Target, a DUF5666 domain-containing protein from an Acidobacteriota bacterium: MTRTLTAALVAVLTAGAAYAHHSYGAYYENQTITIEGTLETIRFANPHVIMTLRTDAQQLYTLEWQNLVQLRHGNVGPTTLKAGDRIVVIGSPPRDPSSHMITLLREISRPSDGWRWRRTTRQ

Starting binder, an antibody Fv: VH: DVQLVESGGGLVQPGGSRKLSCSASGFTISSYNMHWVRQAPEKGLEWVAYIFYIGTIKYYADTVKGRFTISRDDPKNTLFLQMTSLRSEDTAMYYCVRQETQQTGIVDIFWGQGTTLTVSS VL: DIVMTQATSSVPVTPGESVSISCRSSKSLLRSDGYTSLYWFLQRPGQSPQLLIYRASNRASGVPDRFSGSGSGTAFTLTISRLEAEDVGVYYCMQFGNGKWTFGAGTKLELK

Here is the predicted structure of the unmutated complex.
Amino acid sequence: MTRTLTAALVAVLTAGAAYAHHSYGAYYENQTITIEGTLETIRFANPHVIMTLRTDAQQLYTLEWQNLVQLRHGNVGPTTLKAGDRIVVIGSPPRDPSSHMITLLREISRPSDGWRWRRTTRQ
Amino acid sequence: DVQLVESGGGLVQPGGSRKLSCSASGFTISSYNMHWVRQAPEKGLEWVAYIFYIGTIKYYADTVKGRFTISRDDPKNTLFLQMTSLRSEDTAMYYCVRQETQQTGIVDIFWGQGTTLTVSS
Amino acid sequence: DIVMTQATSSVPVTPGESVSISCRSSKSLLRSDGYTSLYWFLQRPGQSPQLLIYRASNRASGVPDRFSGSGSGTAFTLTISRLEAEDVGVYYCMQFGNGKWTFGAGTKLELK
């Protein structure tokens, strides 16, 4: 019976972490991971551009990018990336690794032609 | 000052192996994409291999794939080209080359002095 | 694979003249972000190559303004206005795409 209160506390913290998708609480925001894969989908729309990336291990990741104003300021438009592009992404991992969601993207690169996007630190 | 110094060339017999080194100074090698480019005597430039700054991603020319391995030692700030199954057509000056990339693409390319490999019996 | 063609292998030159060097690619070098992945290098006798032009038309740091690049798609030109004796050497165009660099065969400028 010593773990019942601990289990309830963990469940509450996990639920709070799930609601933090809008506030980064569901992510290790001071950490980064690097993922390489093939871009499958891109939805170029507000409030965030959302992409899916498939790794060689056949794992699908969901990538949360910036909003349209931020991306246009960085010279990213709806045709800059397309399905089939092989890219390398650096971003913050989720606290629940089974969600396979990555946010706070720092960098996206396309090694095949040298295209690169980096997050600006002053905005 | 930025400097790239290649070494490890010389005479090797066909079928042999050789490891070229490139010592970098004035910059951190793991912040850049690095290349090997070669030039046979009295010939043009031929790209050989490239290591992306995230050092697990590598590309090779078809003529060397399976025989050559590009790698680097980040603590020693050194790029390598491990060559095996050498052929006479691998005889060339080998250049270590730094690619600087910004958001709009490549903005600079810096070349080393080169090291000569001769594959001859 | 992308083929880079420099049709002219050698051009005799005289200091003070303007010279143009052509390069063609077998496919468009335009990236999806609107930039062109074409580069020009000079290799002077006995020296390593040196970057002259990046992304078709931008001069590299320290390159004199007598060097200019132009063209788009599959056809590109390097122009040297008021050529100087030190500009002799071999000029290479290069593309970056499909995970590789591809050089043209080179065009040699030599004094008459």
């Amino acid at each position: 019976m010593t773990r019942t209160l601990t289990a309830a506390l963990v469940a509450v913290l996990t639920a709070g972490a799930a609601y933090a998708h809008h506030s980064y609480g569901a992510y290790y925001e001071n950490q980064t991971i690097t993922i390489e894969g093939t871009l499958e989908t891109i939805r170029f729309a507000n409030p965030h551009v959302i992409m899916t990336l498939r790794t060689d291990a056949q794992q699908l990741y969901t990538l949360e990018w910036q909003n349209l104003v931020q991306l246009r300021h960085g010279n990213v438009g709806p045709t800059t990336l397309k399905a089939g592009d092989r890219i390398v992404v650096i971003g913050s991992p989720p606290r629940d690794p089974s969600s396979h969601m990555i946010t706070l993207l720092r960098e996206i690169s396309r090694p095949s032609d040298g295209w690169r996007w980096r997050r600006t630190t002053r905005q | 000052d930025v400097q790239l110094v290649e070494s490890g060339g010389g005479l090797v017999q066909p079928g042999g192996s050789r490891k070229l080194s490139c010592s970098a100074s004035g910059f951190t090698i793991s912040s850049y994409n690095m290349h090997w480019v070669r030039q046979a005597p009295e010939k043009g430039l031929e790209w050989v291999a490239y290591i992306f700054y995230i050092g697990t991603i590598k590309y090779y020319a078809d003529t060397v794939k399976g025989r050559f391995t590009i790698s680097r030692d980040d603590p020693k700030n050194t790029l390598f080209l491990q060559m095996t199954s050498l052929r006479s057509e691998d005889t060339a000056m080998y250049y270590c080359v730094r690619q600087e990339t910004q958001q709009t693409g490549i903005v600079d390319i810096f070349w080393g002095q080169g090291t000569t490999l001769t594959v001859s019996s | 694979d992308i083929v880079m063609t420099q049709a002219t292998s050698s051009v005799p030159v005289t200091p003070g003249e303007s010279v143009s060097i052509s390069c063609r690619s077998s496919k468009s070098l335009l990236r999806s972000d609107g930039y062109t992945s074409l580069y020009w290098f000079l290799q002077r006798p006995g020296q390593s190559p040196q970057l002259l032009i990046y992304r078709a038309s931008n001069r590299a740091s320290g390159v004199p303004d007598r060097f200019s690049g132009s063209g788009s798609g599959t056809a590109f030109t390097l122009t040297i206005s008021r050529l100087e004796a030190e500009d002799v050497g071999v000029y290479y165009c290069m593309q970056f795409g499909n995970g590789k660099w591809t050089f043209g065969a080179g065009t040699k400028l030599e004094l008459k």

The site centred on target residues E107 to R118, two strand segments joined by the P111–D113 loop, with E36, G74, T80 and V88 nearby. Binder residues are prefixed H: (heavy) or L: (light), target residues have no prefix, and numbering is sequential along each chain. All structures and binding changes were computed by a prediction model, not measured.

## Trial 1

Introduced into the binder, H:I57H/H:Y59L/L:D33E severely compromised predicted affinity. H:I57 had rested against E36 and V88, H:Y59 against P111, and L:D33 against W115. The variant could not be placed reliably, so disrupted packing was only a possible cause.

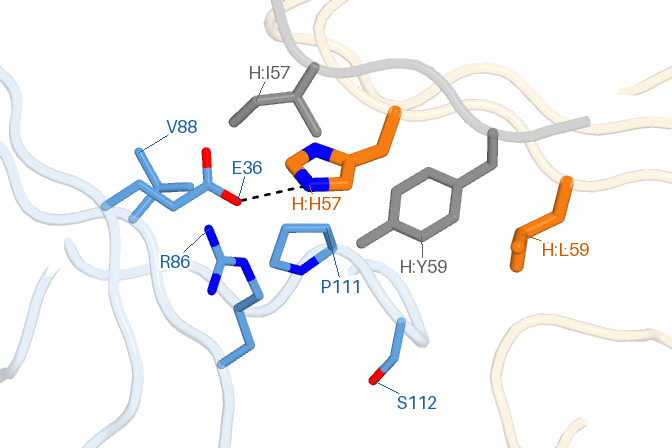
H:I57H/H:Y59L near E36, V88 and P111, with old side chains gray, new ones orange and target residues blue. Here and below, any dashes link polar atoms that lie close in one sampled model; the discussion ignores those that don't recur across predictions.

## Trial 2

Predicted binding after L:R31N/L:S32L deteriorated sharply. L:R31 had hydrogen-bonded to the D113 backbone, and L:S32 to R110 and the T80 backbone. No dependable complex emerged, perhaps because asparagine lacks arginine's reach and leucine lacks serine's hydroxyl.

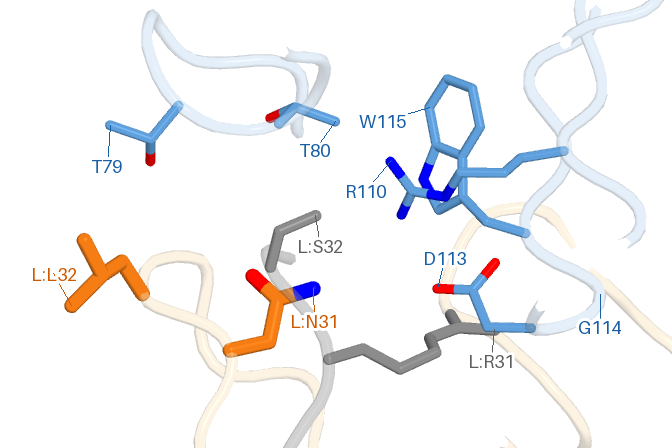
L:R31N/L:S32L beside T80, R110, D113 and W115.

## Trial 3

Relative to the running best, L:F96K/L:G97H greatly weakened the modelled association. The L:F96 ring had covered S112, D113 and G114, while L:G97 grazed the loop. The new contacts were uncertain, but lysine may have replaced the flat ring poorly, or histidine crowded the loop.

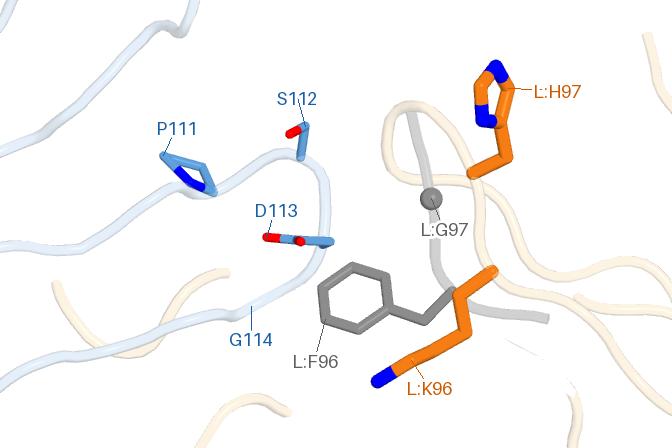
L:F96K/L:G97H beside S112, D113 and G114.

## Trial 4

The binder was modified through H:Q103K/L:R31Y/L:G97Y, and its predicted affinity fell steeply. H:Q103 and L:R31 had hydrogen-bonded to the backbones of G74 and D113, respectively. Either bond may have been lost, though no trustworthy pose was available to show it.

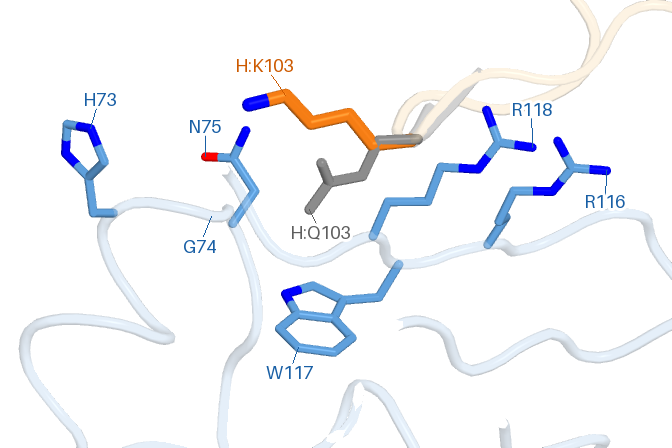
H:Q103K laid onto the earlier design's pose, near G74 and W117.

## Trial 5

With H:Y50M/H:Q103F, the binder was predicted to bind far less tightly. The original side chains had hydrogen-bonded to the backbones of P111 and G74. Neither replacement can donate such a bond, which may explain why the variant found no convincing position.

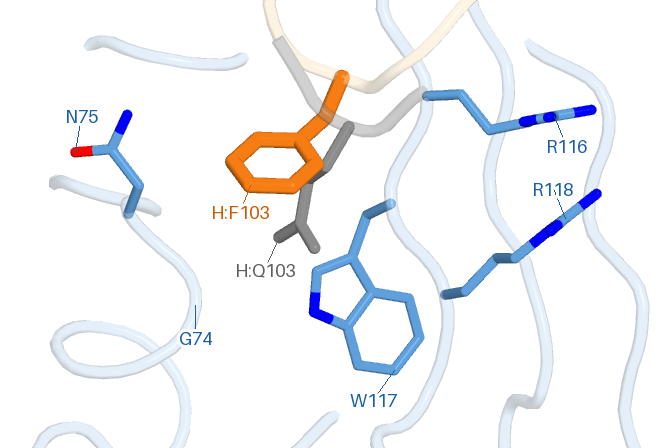
H:Q103F near G74, N75 and W117.

## Trial 6

Introducing H:Y59D/L:R31K/L:F96L badly compromised computed affinity. The edits removed the aromatic rings lying against P111 and S112–G114, along with the arginine bonded to D113. Poorer coverage of the loop was a plausible cause, although the new arrangement remained unresolved.

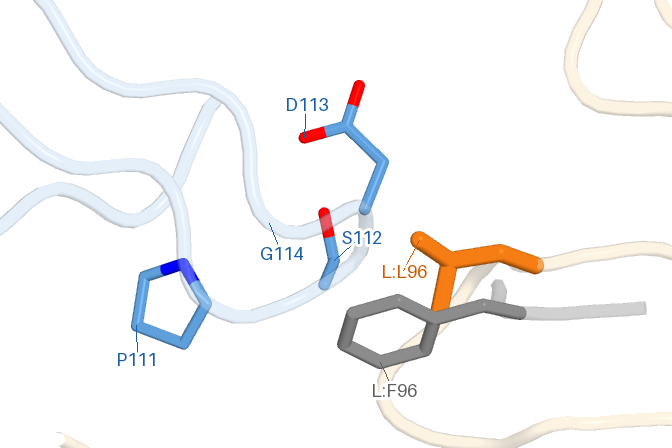
L:F96L beside S112, D113 and G114.

## Trial 7

Modelled binding after H:Q103Y/L:D33R deteriorated greatly. H:Q103 had lain against W117 and L:D33 against W115. The larger replacements, one also reversing a charge, may have fitted poorly beside these tryptophans, but their contacts could not be assigned.

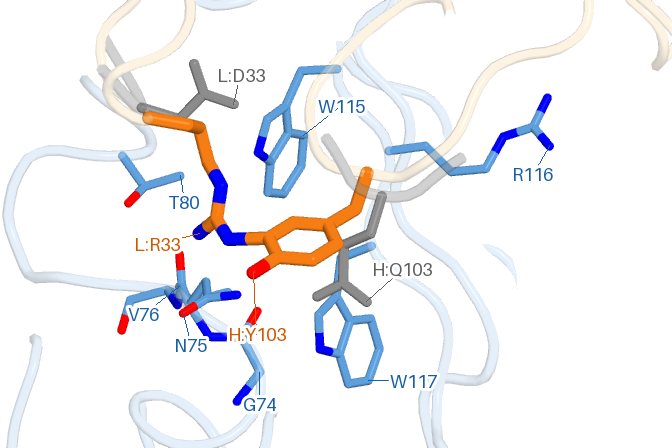
H:Q103Y/L:D33R laid onto the earlier design's pose, near G74, W115 and W117.

## Trial 8

Relative to the running best, still the starting design, H:F52W/L:R31G markedly weakened the predicted association. H:F52 had nestled against V88, S109 and P111, where tryptophan may have been too bulky. Glycine also removed the side chain that had met D113 and W115. No reliable pose distinguished these explanations.

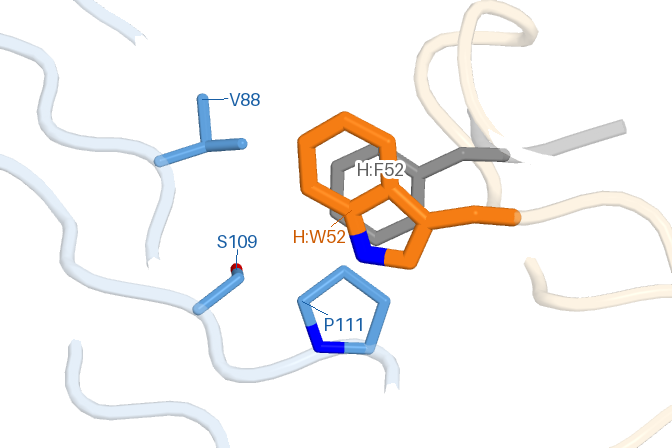
H:F52W beside V88, S109 and P111.

## Trial 9

The binder was modified through H:T56S/H:T101V, and its predicted affinity rose. Neither residue at H:56 made a lasting target contact. H:V101 kept threonine's backbone hydrogen bond to R116 and added packing against that residue, while H:Y53 lost its packing with R116 and H:I57 with V88.

Valine has a methyl where threonine has a hydroxyl, which may have suited the nonpolar stem of R116, although neither edit was tested alone. Both were carried forward.

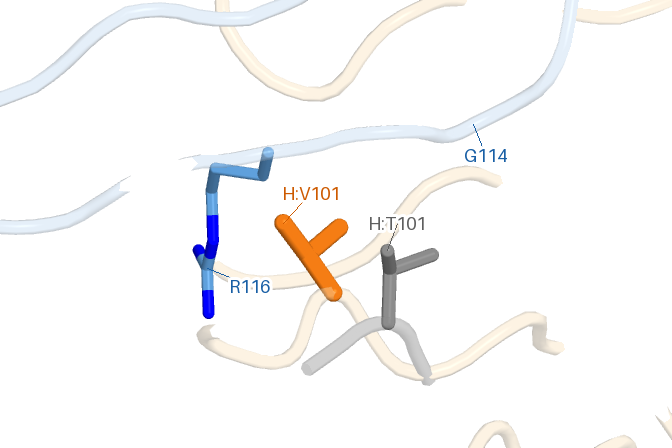
H:T101V near G114 and R116.

## Trial 10

With H:Q103S/H:T104S/L:G99S, the binder was predicted to bind more tightly. In the running best, H:Q103 had only brushed R116 and R118. H:S103 hydrogen-bonded to the G74 backbone, lay against W115 and W117, and used its own backbone to bond with W115 and the R116 backbone. H:S104 remained peripheral, near N75. L:S99 kept glycine's backbone bond to S112 and added bonds to the P111 and S112 backbones.

Elsewhere, H:V101 lost its bond to R116, H:S31 gained one, and H:Y53 gained packing with S109 and R116. The shorter side chain at H:103 plausibly let CDR-H3 settle closer to the target strand, but the gain belonged to the three edits together, and all were kept.

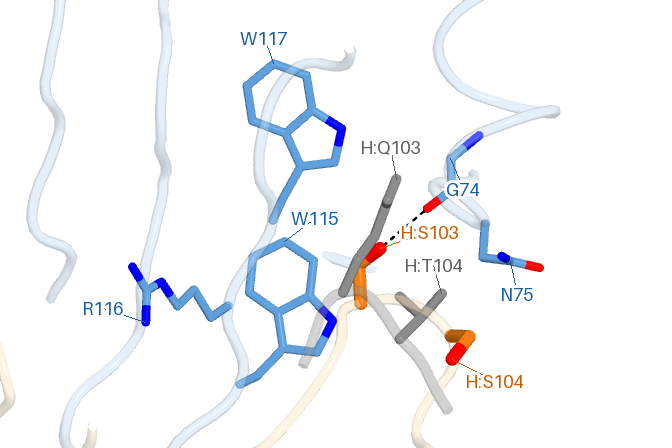
H:Q103S/H:T104S near G74, N75 and W115–W117, with the old binder laid onto the new pose.

## Trial 11

Introduced into the binder, H:Y50F/H:Y53Q severely compromised expected affinity. H:Y50 had hydrogen-bonded to the P111 backbone, while H:Y53 had bonded to E107 and S109 and leaned against R116. The variant had no well-defined pose, possibly because phenylalanine lacks the hydroxyl and glutamine the broad ring.

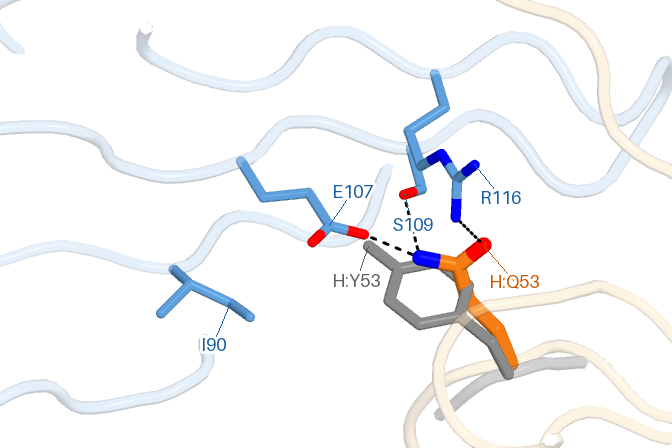
H:Y53Q near E107, S109 and R116.

## Trial 12

Predicted binding after H:S31D/L:S37T/L:F96D deteriorated sharply. H:D31 preserved the backbone bond to R116, and L:T37 lost only a faint contact with D113. L:D96, however, merely skimmed S112 and D113, where phenylalanine had covered S112–G114. L:R31 gained a salt bridge to D113, while H:Y59 lost its packing against P111. Exchanging a ring for a negative charge near acidic D113 seemed the likeliest cause.

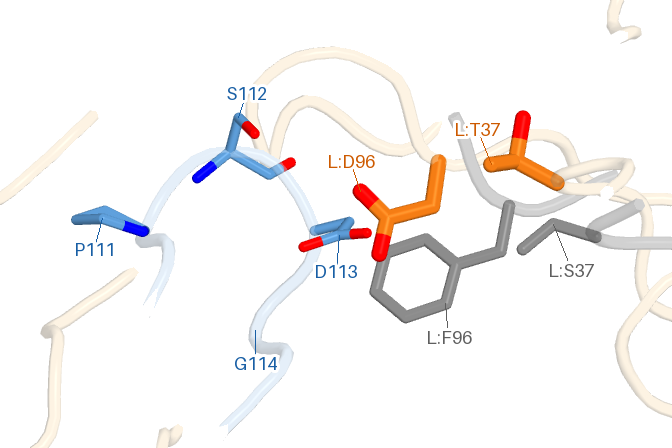
L:F96D/L:S37T near S112, D113 and G114.

## Trial 13

Relative to the running best, H:Y50F/L:S37N greatly weakened the computed association. H:F50 touched P111 without tyrosine's hydrogen bond, while L:N37 bonded to the D113 backbone. The binder shifted, gaining contacts with I90, E36 and P111 but losing the H:S31 bond to R116 and the packing of H:Y53 against S109 and R116. Together with trial 11, this suggested that the H:Y50 hydroxyl helped position the binder, though neither trial isolated it.

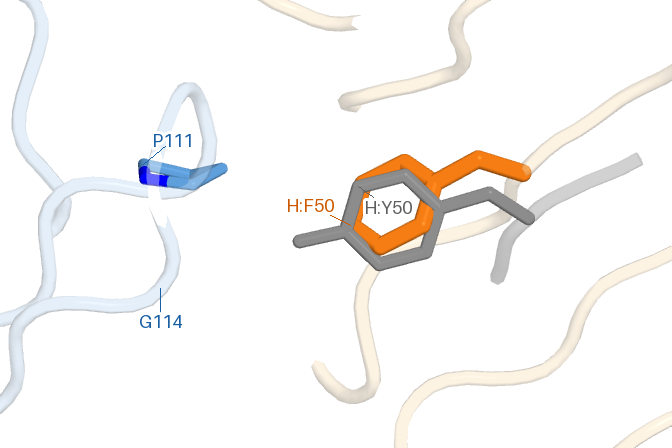
H:Y50F near P111 and G114.

## Trial 14

The binder was modified through H:D108E/L:S37G, and its predicted affinity rose. Neither acid at H:108 touched the target consistently, and glycine removed the glancing contact of L:S37 with D113. These contacts did not explain the gain. Both edits were retained.

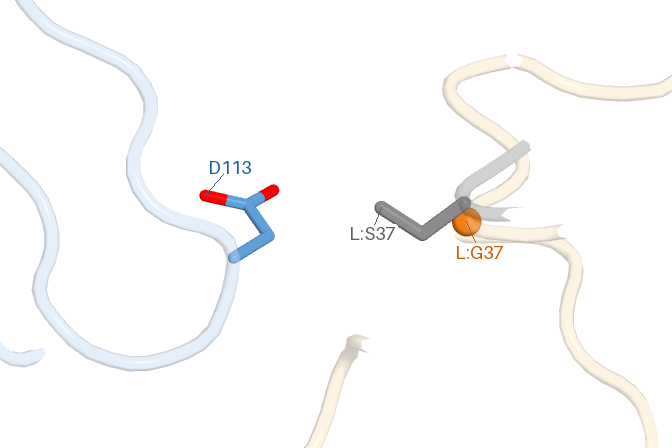
L:S37G near D113.

## The final design

The overall best combined H:T56S/H:T101V/H:Q103S/H:T104S/H:D108E with L:S37G/L:G99S and was predicted to bind far better than the start, through a confidently modelled interface.

Final sequence: VH: DVQLVESGGGLVQPGGSRKLSCSASGFTISSYNMHWVRQAPEKGLEWVAYIFYIGSIKYYADTVKGRFTISRDDPKNTLFLQMTSLRSEDTAMYYCVRQEVQSSGIVEIFWGQGTTLTVSS VL: DIVMTQATSSVPVTPGESVSISCRSSKSLLRSDGYTGLYWFLQRPGQSPQLLIYRASNRASGVPDRFSGSGSGTAFTLTISRLEAEDVGVYYCMQFGNSKWTFGAGTKLELK

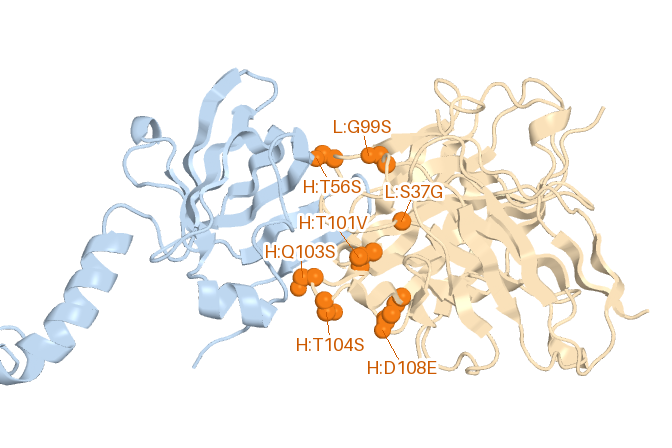
The final complex, with the target pale blue, the binder pale orange and side chains that differ from the start as orange spheres.

The predictions favored surrounding the P111–G114 stretch with aromatic rings and hydrogen bonds to its backbone. H:F52, H:Y59 and L:F96 supplied the packing, while the H:Y50 hydroxyl and the backbones of L:N98 and L:S99 supplied the bonds. Nearby, tyrosine at H:53 both bonded to and covered E107 and S109.

Along W115–R118, they favored compact residues, valine at H:101 and serine at H:103, both paired with the R116 backbone in the final complex. Salt bridges joined H:E100 to R118 and L:R31 to D85, although L:R31 also lay near the like charges of K82 and R110.

The predictions disfavored variants that placed lysine or an aromatic residue at H:103, removed the H:Y50 hydroxyl, or replaced L:R31, H:Y59 or L:F96. Because edits always came in groups, these cautions rested on recurring patterns rather than isolated effects.